Nanobody edits against a carrier domain-containing protein from Leptolyngbyaceae

A phenylalanine in a loop is the most distinctive residue of this site, which also offers leucines, a proline and several acidic side chains. The target is a carrier domain-containing protein from Leptolyngbyaceae, possibly one domain of it, and the binder is a 115-residue nanobody. All structures and changes in binding described here are computed, not measured.

Target sequence: MWRELNNVVLNVRTYADLSPDLSVRRRIHQDWRLRPARNSEDWYRSFWQPLAISQDLSAFIYQQMESYSGLPFAKVTPRDRLTEDLQLPLVCWFDWECNLCDDFRDRFGIEISDRLDVGMLHTVRDLVIFLNQQLLSVNC

Starting nanobody: QVQLQESGGGLVQAGGSLRLSCAVSGITVSTSFVYWYRQAPGKQRELVAIITNGGTTLYADSAKGRFTISRDNTKNTVYLQMDNLKPEDTAVYYCNAKIGLKYYWGQGTQVTVSS

In silico complex, binder last:
């Protein structure tokens, strides 16, 4: 029944209503307890302003990625690897990439769902640069 | 058409081992993230293990040290080796493949661990 109707991926949510792994979130919080923390403005100034990335994009990523992952984004750096360090597949809500696309469209007016593949991105820096490229490609 | 078929489940005594297989057709398994999930009666489905397109593996805490996910690209198949099984590992195990925003699910295979 489910397979006949929903062999296509987009409707597996009712079959796979998956919560984040809270124990992994907790362990990462503990592991990062000594990392320096930066508020949204300091995060922008430290890591993204030198790359000419807008404060609006920096703030968006800071807020939304913390919301999806439950991780303290104040302690995340550009070199952190999305899978190996942040463990996003374990700590994020199942459909967080879809939510990222929707939130990005709502904030910036740009549809990216046909182009976003987090599996092709390695680090936080790669994600930020990818999203910035989407903004630049339409602002001629 | 993308299809995922789990096999290798069954009844096993505590402390025993099973190897689950997820045979994939319609997509190339080495370009996907492949996940093993499990769902015990009355509980939410939970993630057990992940193998990325690059071959990096991640494990839930409940599986670490006991379970090993692996991939055979020539057979387009992903495996879950489950060792030192416990009664709390009893569940239906599902594989899932993800490319971009698309997810494909198998039908599941039952694993029952008796004490």
């Amino acid at each position: 029944m489910w397979r006949e109707l929903n062999n296509v991926v987009l409707n597996v949510r009712t079959y796979a209503d998956l919560s984040p792994d809270l124990s992994v979130r907790r362990r990462i919080h503990q592991d990062w307890r000594l990392r320096p923390a930066r508020n949204s403005e300091d995060w922008y100034r430290s890591f993204w302003q030198p790359l000419a990335i807008s404060q609006d994009l920096s703030a968006f990523i800071y807020q939304q990625m913390e919301s999806y992952s439950g991780l303290p984004f104040a302690k995340v750096t550009p070199r952190d690897r999305l899978t190996e360090d942040l463990q996003l597949p374990l700590v994020c809500w199942f459909d967080w990439e879809c939510n990222l696309c929707d939130d990005f469209r709502d904030r910036f007016g740009i549809e990216i769902s046909d182009r976003l593949d987090v599996g092709m991105l390695h680090t936080v820096r790669d994600l930020v640069i990818f999203l910035n490229q989407q903004l630049l490609s339409v602002n001629c | 058409q993308v299809q995922l078929q789990e096999s290798g489940g069954g009844l096993v005594q505590a402390g025993g081992s099973l190897r689950l297989s997820c045979a994939v057709s319609g997509i190339t398994v080495s370009t996907s993230f492949v996940y093993w999930y499990r769902q015990a009666p009355g509980k939410q489905r939970e993630l057990v293990a992940i193998i990325t397109n690059g071959g990096t593996t991640l494990y839930a805490d409940s599986a670490k040290g006991r379970f090993t996910i692996s991939r055979d690209n020539t057979k387009n198949t992903v495996y879950l080796q489950m060792d030192n099984l416990k009664p709390e590992d009893t569940a239906v195990y599902y594989c899932n493949a993800k490319i971009g925003l698309k997810y494909y699910w198998g039908q599941g295979t039952q694993v029952t661990v008796s004490s």

Numbering is sequential along each chain. Initially, the binder's CDR3 meets target Phe94 and the helix bearing Glu97 and Cys98, while CDR2 covers target Thr83, Glu84, Gln87, Pro89 and Leu90. Framework residues surround target Leu18, and binder Asp61 forms a salt bridge with target Arg27. Every edit is made to the binder and judged against the reference, meaning the best design so far.

Design 1. For p.Ile50Val, the predicted binding outlook is positive. In CDR2, Ile50 rests against target Pro89 and Leu90, whereas valine, one carbon smaller, only grazes Pro89. Binder Thr52 gains contact with target Thr83, so the smaller side chain may let the loop settle more favorably. This design becomes the reference.

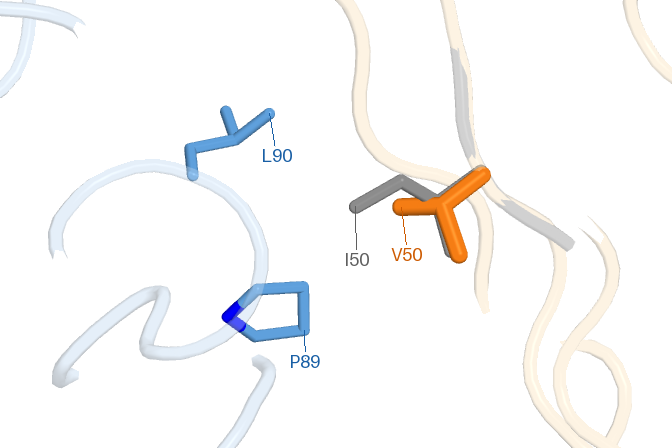
The p.Ile50Val edit near target Pro89 and Leu90, with the old side chain in gray, the new one in orange and target residues in blue. Each close-up shows one of several predicted models, with close polar atoms joined by dashes; some don't hold up in repeat predictions, and the text doesn't count them.

Design 2. Relative to the reference, p.Leu58Tyr is predicted to bind far worse. Leu58 in CDR2 nestles among target Thr83, Gln87, Pro89 and Leu90. The tyrosine variant cannot be placed reliably on the target, so its contacts are unknown. A long, rigid ring plausibly fits poorly in this space, and leucine stays.

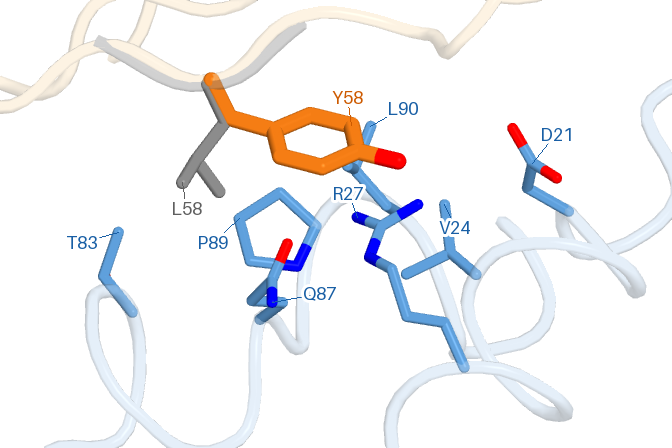
The p.Leu58Tyr variant laid onto the earlier pose, with target Thr83, Gln87, Pro89 and Leu90.

Design 3. With p.Asn53Ser, p.Tyr59Phe and p.Leu101Phe, computed affinity decreases sharply. In CDR2, Asn53 hydrogen-bonds to the backbone of target Gly119, which the shorter serine hardly reaches, and either ring at position 59 only brushes target Leu90. In CDR3, Phe101 keeps leucine's contacts with target Glu97, Cys98 and Ser113 and adds Cys101 and Leu116. The lost hydrogen bond may contribute, but the edits are not separated, and none is kept.

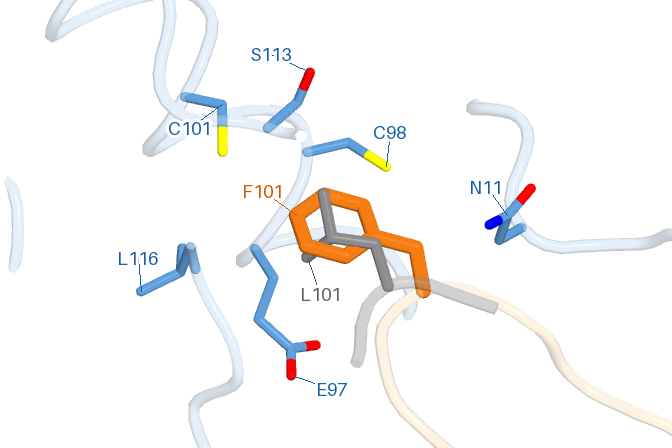
The p.Leu101Phe edit among target Glu97, Cys98, Cys101, Ser113 and Leu116.

Design 4. The predicted affinity conferred by p.Thr56Val, p.Leu58Ile and p.Tyr104Ser exceeds that of the reference. Val56 in CDR2 stays against target Glu84 but gives up threonine's hydrogen bond to it and the contact with Thr83. Ile58 keeps leucine's partners, and CDR3 position 104 has no lasting contact either way. Target Pro89 gains binder Leu47 and loses binder Phe33. Better nonpolar fit may explain the gain, though no single edit can be credited. All three are carried forward.

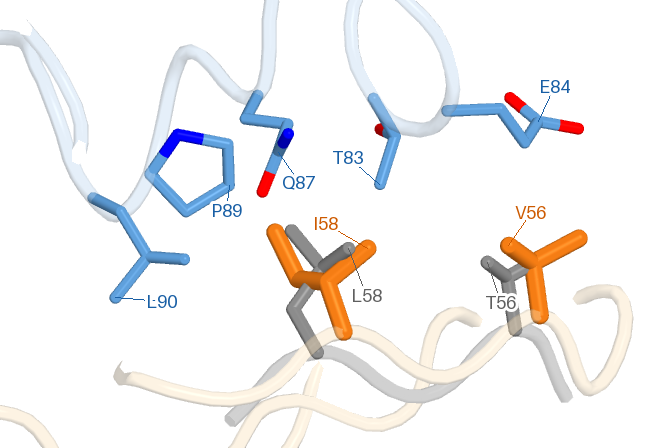
The p.Leu58Ile and p.Thr56Val edits beside target Thr83, Glu84, Gln87, Pro89 and Leu90.

Design 5. Carrying p.Phe33Gln, the binder is expected to bind the target less readily. Both side chains at this CDR1 position lie against target Gly119, but with glutamine, binder Asn53 loses its hydrogen bond to that residue's backbone. A flat ring probably covers the glycine and supports the neighboring loop better than a flexible amide does. Phe33 is retained.

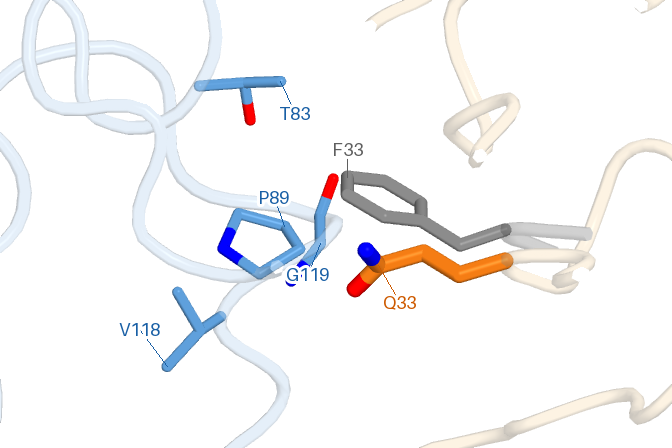
The p.Phe33Gln edit with target Thr83, Pro89, Val118 and Gly119.

Design 6. For p.Phe33Tyr, p.Lys98Arg and p.Tyr103Leu, the predicted outlook is strongly negative. Tyr33 stays on target Gly119 and adds a hydrogen bond to Thr83, while Arg98 in CDR3 preserves the salt bridge to target Glu97. Leu103, however, loses both tyrosine's contact with target Phe94 and its hydrogen bond to that backbone. Binder Tyr37 and Trp105 also leave Phe94, suggesting that disruption of this aromatic cluster is the main cost. The reference stands.

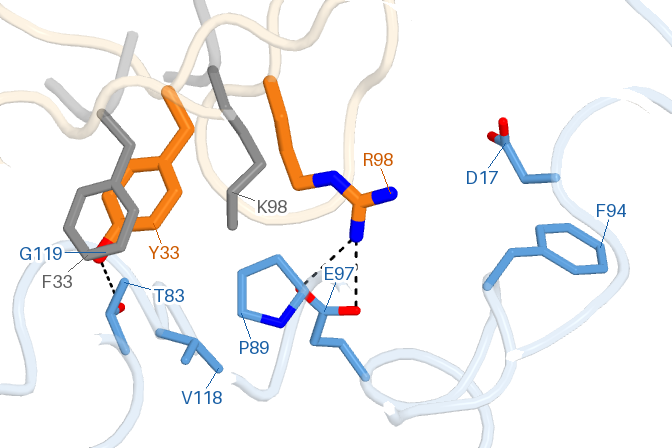
The p.Phe33Tyr and p.Lys98Arg edits with target Thr83, Phe94, Glu97 and Gly119.

Design 7. Compared with the reference, p.Tyr35Ile with p.Val56Leu is predicted to bind much worse. Tyr35 in CDR1 skims target Pro89, while isoleucine makes no steady contact. Leu56, like valine, meets target Glu84. The whole binder shifts, parting its Leu47 from target Pro89 and its Thr52 from target Thr83. Either removing the ring or lengthening residue 56 could cause this, and both edits are dropped.

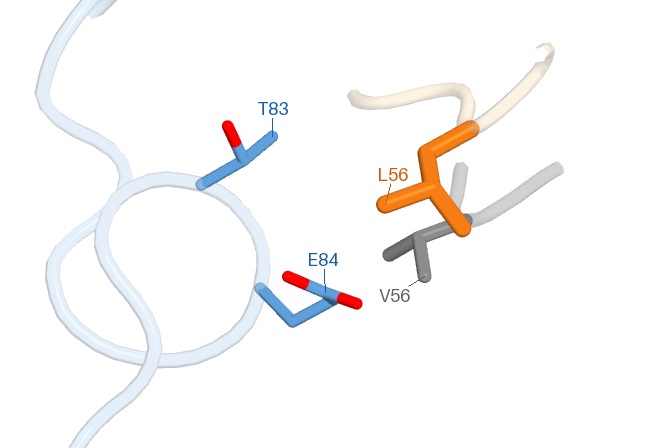
The p.Val56Leu edit next to target Thr83 and Glu84.

Design 8. The variant with p.Asn53Tyr, p.Ile58Phe and p.Leu101Met shows a large decrease in modelled affinity. The original residues engage target Gly119, the patch around Pro89 and the region around Cys98, respectively. No dependable binding arrangement emerges for their replacements. A ring at position 58 is suspect, given design 2, but the other edits may share the cost. None is adopted.

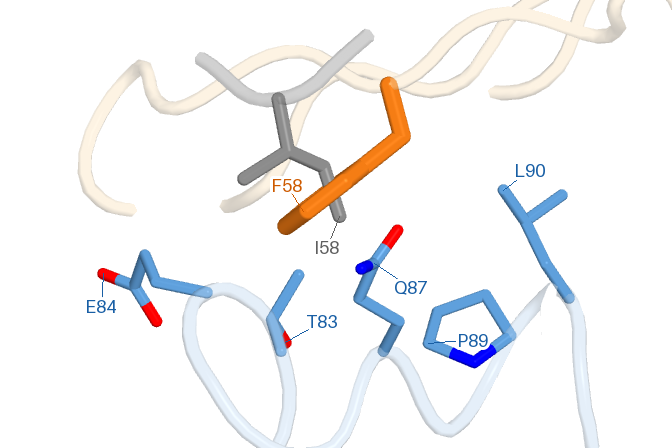
The p.Ile58Phe edit with target Thr83, Glu84, Gln87, Pro89 and Leu90.

Design 9. The predicted affinity conferred by p.Val50Pro and p.Gly100Lys roughly equals that of the reference. Proline, compact and nonpolar like valine, maintains contact with target Pro89. In CDR3, Gly100 lies at the fringe of target Leu116 and Asp117, and lysine leans on Asp117 without a salt bridge. Binder Asn53 and Val56 gain contact with target Gly119 and Thr83, respectively. These additions bring no net benefit, and the reference is unchanged.

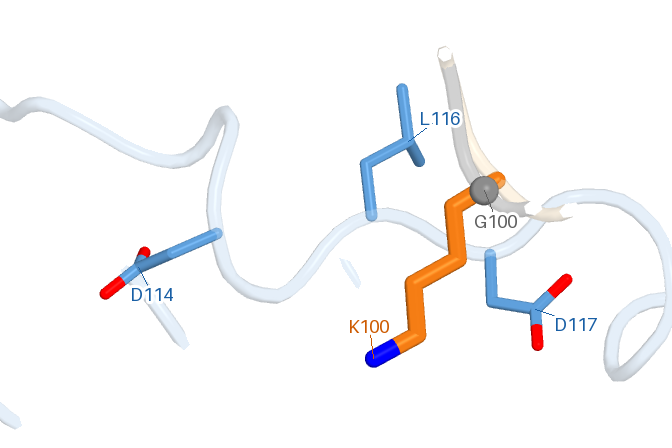
The p.Gly100Lys edit near target Asp114, Leu116 and Asp117.

Design 10. With p.Gly100Arg and p.Tyr103His, the binder is predicted to bind the target more readily. Arg100 lies along target Asp117, which glycine scarcely reaches. His103 keeps a ring against target Phe94 but loses the backbone hydrogen bond. Binder Asn53 and Lys98 make closer contact with target Gly119 and Glu97, respectively. Arginine's positive charge may suit this acidic edge, although no new salt bridge appears and the edits are not tested separately. This design becomes the reference.

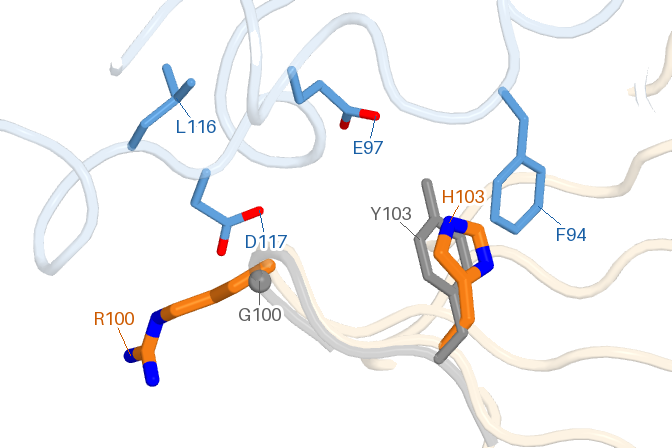
The p.Gly100Arg and p.Tyr103His edits with target Phe94, Glu97, Leu116 and Asp117.

Design 11. For p.Arg100Lys and p.His103Trp, the computed binding outlook is negative. Lysine still meets target Asp117 and tryptophan still meets target Phe94, while binder Asn53 loses its close fit against target Gly119. These contacts do little to explain the decline, but they suggest that charge and aromatic character alone are insufficient. Neither edit is kept.

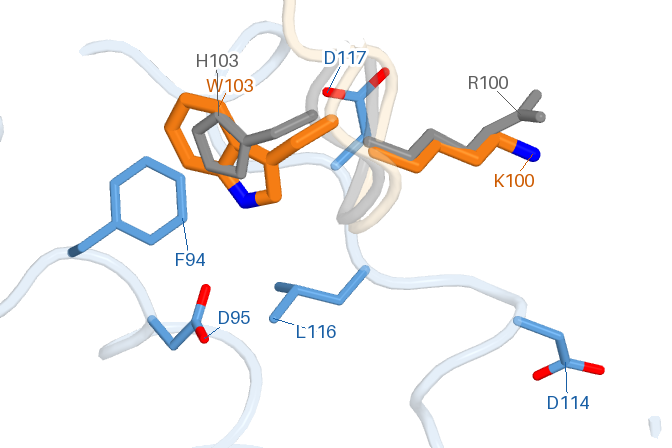
The p.Arg100Lys and p.His103Trp edits with target Phe94, Asp95, Asp114 and Asp117.

Design 12. Relative to the reference, the combination of p.Phe33Leu, p.Tyr59Trp and p.Leu101Phe is expected to bind far worse. Leu33 largely withdraws from target Gly119, and Trp59 remains as peripheral to target Gln87 and Leu90 as tyrosine. Phe101 again extends to target Cys101 and Leu116, and binder Arg100 gains a hydrogen bond to the target's Ser113 backbone. However, binder Asn53 loses its hydrogen bond to Gly119, as in design 5, and binder Leu47 and Lys98 loosen from target Pro89 and Glu97. The losses apparently dominate, and the reference stands.

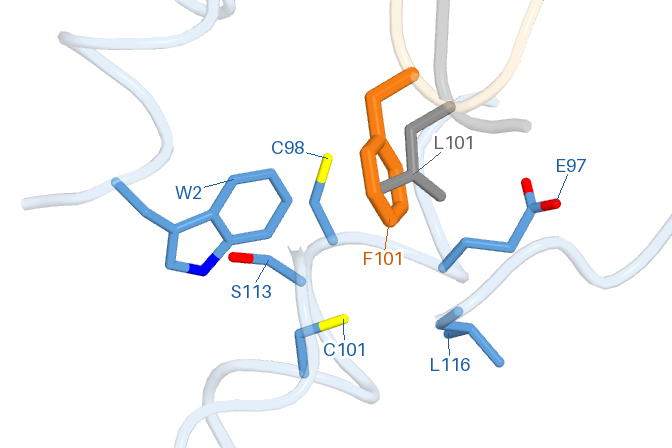
The p.Leu101Phe edit beside target Glu97, Cys98, Cys101, Ser113 and Leu116.

Design 13. With p.Tyr35Asn, p.Tyr59Val and p.His103Arg, predicted affinity falls steeply. Asn35 loses tyrosine's light touch on target Pro89, and Val59 brushes target Leu90 but no longer Gln87. Arg103 contacts target Phe94 and restores the backbone hydrogen bond, yet binder Tyr37 leaves Phe94 and binder Lys98 loosens from target Glu97. The two replaced tyrosines may support the binder's own shape, though this design cannot establish that. The edits are discarded.

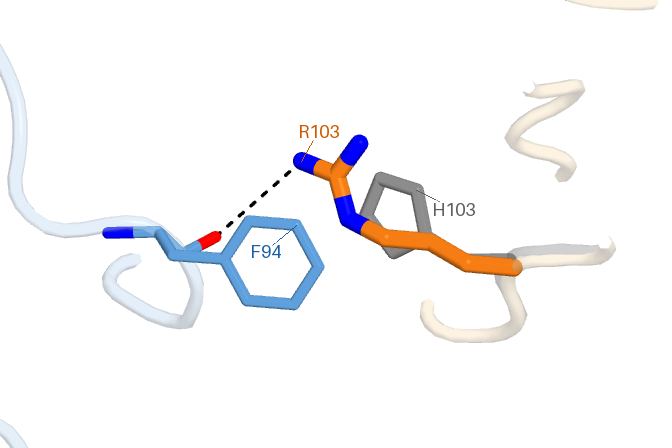
The p.His103Arg edit next to target Phe94.

Design 14. The modelled affinity conferred by p.Ile58Phe alone trails that of the reference by a wide margin. The ring keeps target Thr83, Gln87 and Leu90 but exchanges Pro89 for Glu84. Binder Phe33 gains target Thr83 and Pro89, while binder Leu47 loses Pro89 and binder Leu101 loses target Cys98. Together with designs 2 and 8, this suggests that a ring here disturbs the fit well beyond its own neighbors. Ile58 stays.

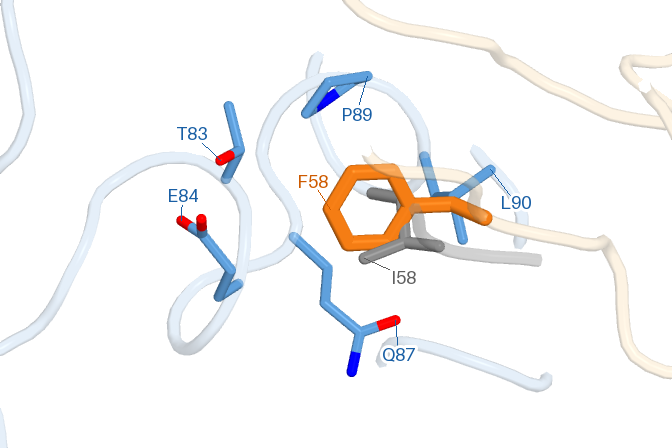
The p.Ile58Phe edit among target Thr83, Glu84, Gln87, Pro89 and Leu90.

Design 15. Bearing p.Val50Ile, p.Val56Thr and p.His103Asn, the binder is predicted to bind much less readily. Ile50 still meets target Pro89, and Asn103 still meets target Phe94. Thr56 regains the hydrogen bond to target Glu84 but lacks the contact that valine makes with Thr83 in this reference. Binder Tyr37, Asn53 and Ile58 lose close contact with target Phe94, Gly119 and Gln87, respectively. The restored bond does not appear to offset this widespread loosening, and no edit is retained.

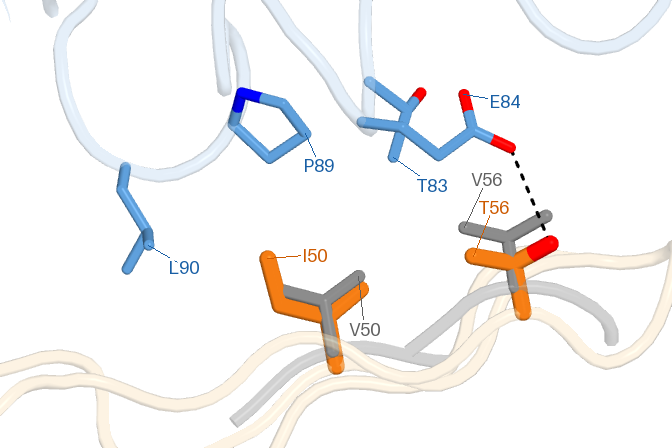
The p.Val56Thr and p.Val50Ile edits with target Thr83, Glu84, Pro89 and Leu90.

Design 16. For p.Val50Leu and p.Lys98Ser, the predicted outlook is negative. Leucine keeps valine's contact with target Pro89, but serine, short and uncharged, loses the salt bridge and all steady contact with target Glu97. Binder Asn53 also loosens from target Gly119. The missing charge pair is a likely cause, although extra bulk at position 50 may contribute. The reference is unchanged.

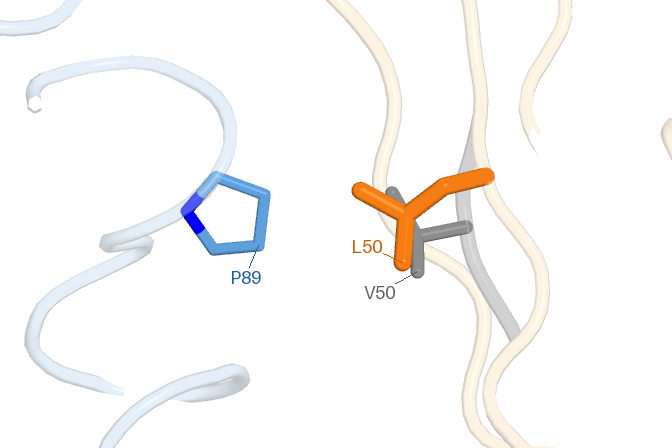
The p.Val50Leu edit beside target Pro89.

Design 17. Compared with the reference, p.Arg100Thr with p.Leu101Phe is predicted to bind worse. Threonine touches target Asp117 but offers no positive charge, and Phe101 once more adds target Cys101 and Leu116. Binder Asn53 and Lys98 loosen from target Gly119 and Glu97. Phe101 thus broadens contact without improving any design containing it, though it is never tested alone. Both edits are dropped.

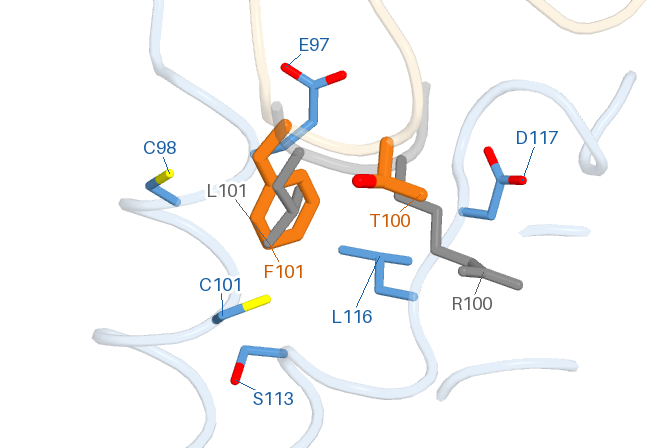
The p.Leu101Phe and p.Arg100Thr edits with target Glu97, Cys98, Cys101, Leu116 and Asp117.

Design 18. The computed affinity of the variant with p.Arg100Lys and p.Leu101Ala decreases. Lys100 stays on target Asp117 and adds a hydrogen bond to the backbone of Asp114. Alanine only grazes target Glu97 and Cys98 and loses Ser113, while binder Asn53 again loosens from target Gly119. The space vacated by leucine probably costs more than the new bond provides. Neither edit is kept.

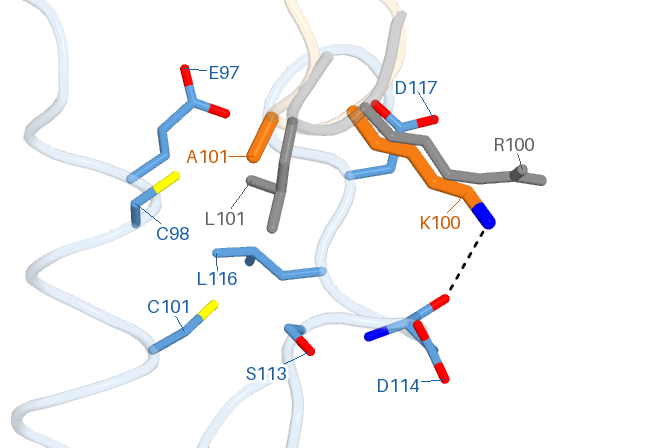
The p.Arg100Lys and p.Leu101Ala edits with target Glu97, Cys98, Ser113, Asp114 and Asp117.

Design 10 is the best overall, carrying p.Ile50Val, p.Thr56Val, p.Leu58Ile, p.Gly100Arg, p.Tyr103His and p.Tyr104Ser. It is predicted to bind far better than the starting nanobody, and its interface is modelled with confidence.

Final nanobody: QVQLQESGGGLVQAGGSLRLSCAVSGITVSTSFVYWYRQAPGKQRELVAVITNGGVTIYADSAKGRFTISRDNTKNTVYLQMDNLKPEDTAVYYCNAKIRLKHSWGQGTQVTVSS

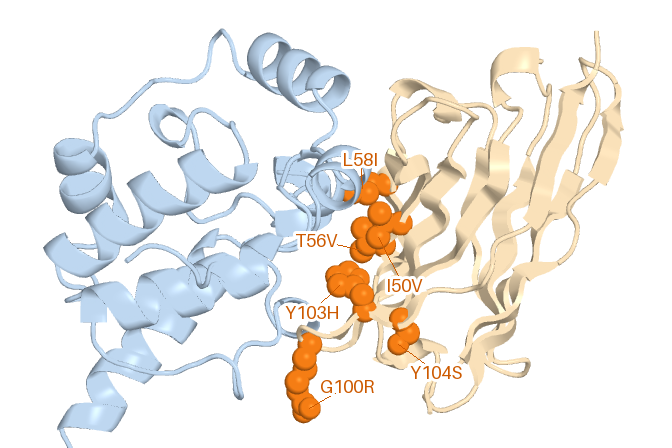
The whole final complex, with the target in pale blue, the binder in pale orange and side chains that differ from the start as orange spheres.

Against target Thr83, Glu84, Pro89 and Leu90, the predictions favor compact, nonpolar binder side chains: Val50, Val56 and Ile58, alongside Leu47. Target Gly119 is best served by the ring of binder Phe33 and a backbone hydrogen bond from binder Asn53. Target Phe94 is surrounded by the rings of binder Tyr37, His103 and Trp105. Near target Glu97 and Asp117, the predictions favor positively charged Lys98 and Arg100, with medium-sized Leu101 against target Cys98. The framework contacts with target Leu18 and the salt bridge from binder Asp61 to target Arg27 persist, but no edit tests them.

The clearest things to avoid are an aromatic ring at binder position 58 and glutamine in place of Phe33. With less certainty, because these edits occur only in combinations, the predictions disfavor replacing binder Tyr35, Asn53, Tyr59 or Leu101, removing the charge at position 98, or putting a nonaromatic residue at position 103. Overall, they favor side chains that preserve the existing fit over those that add a hydrogen bond or extra contact at its expense.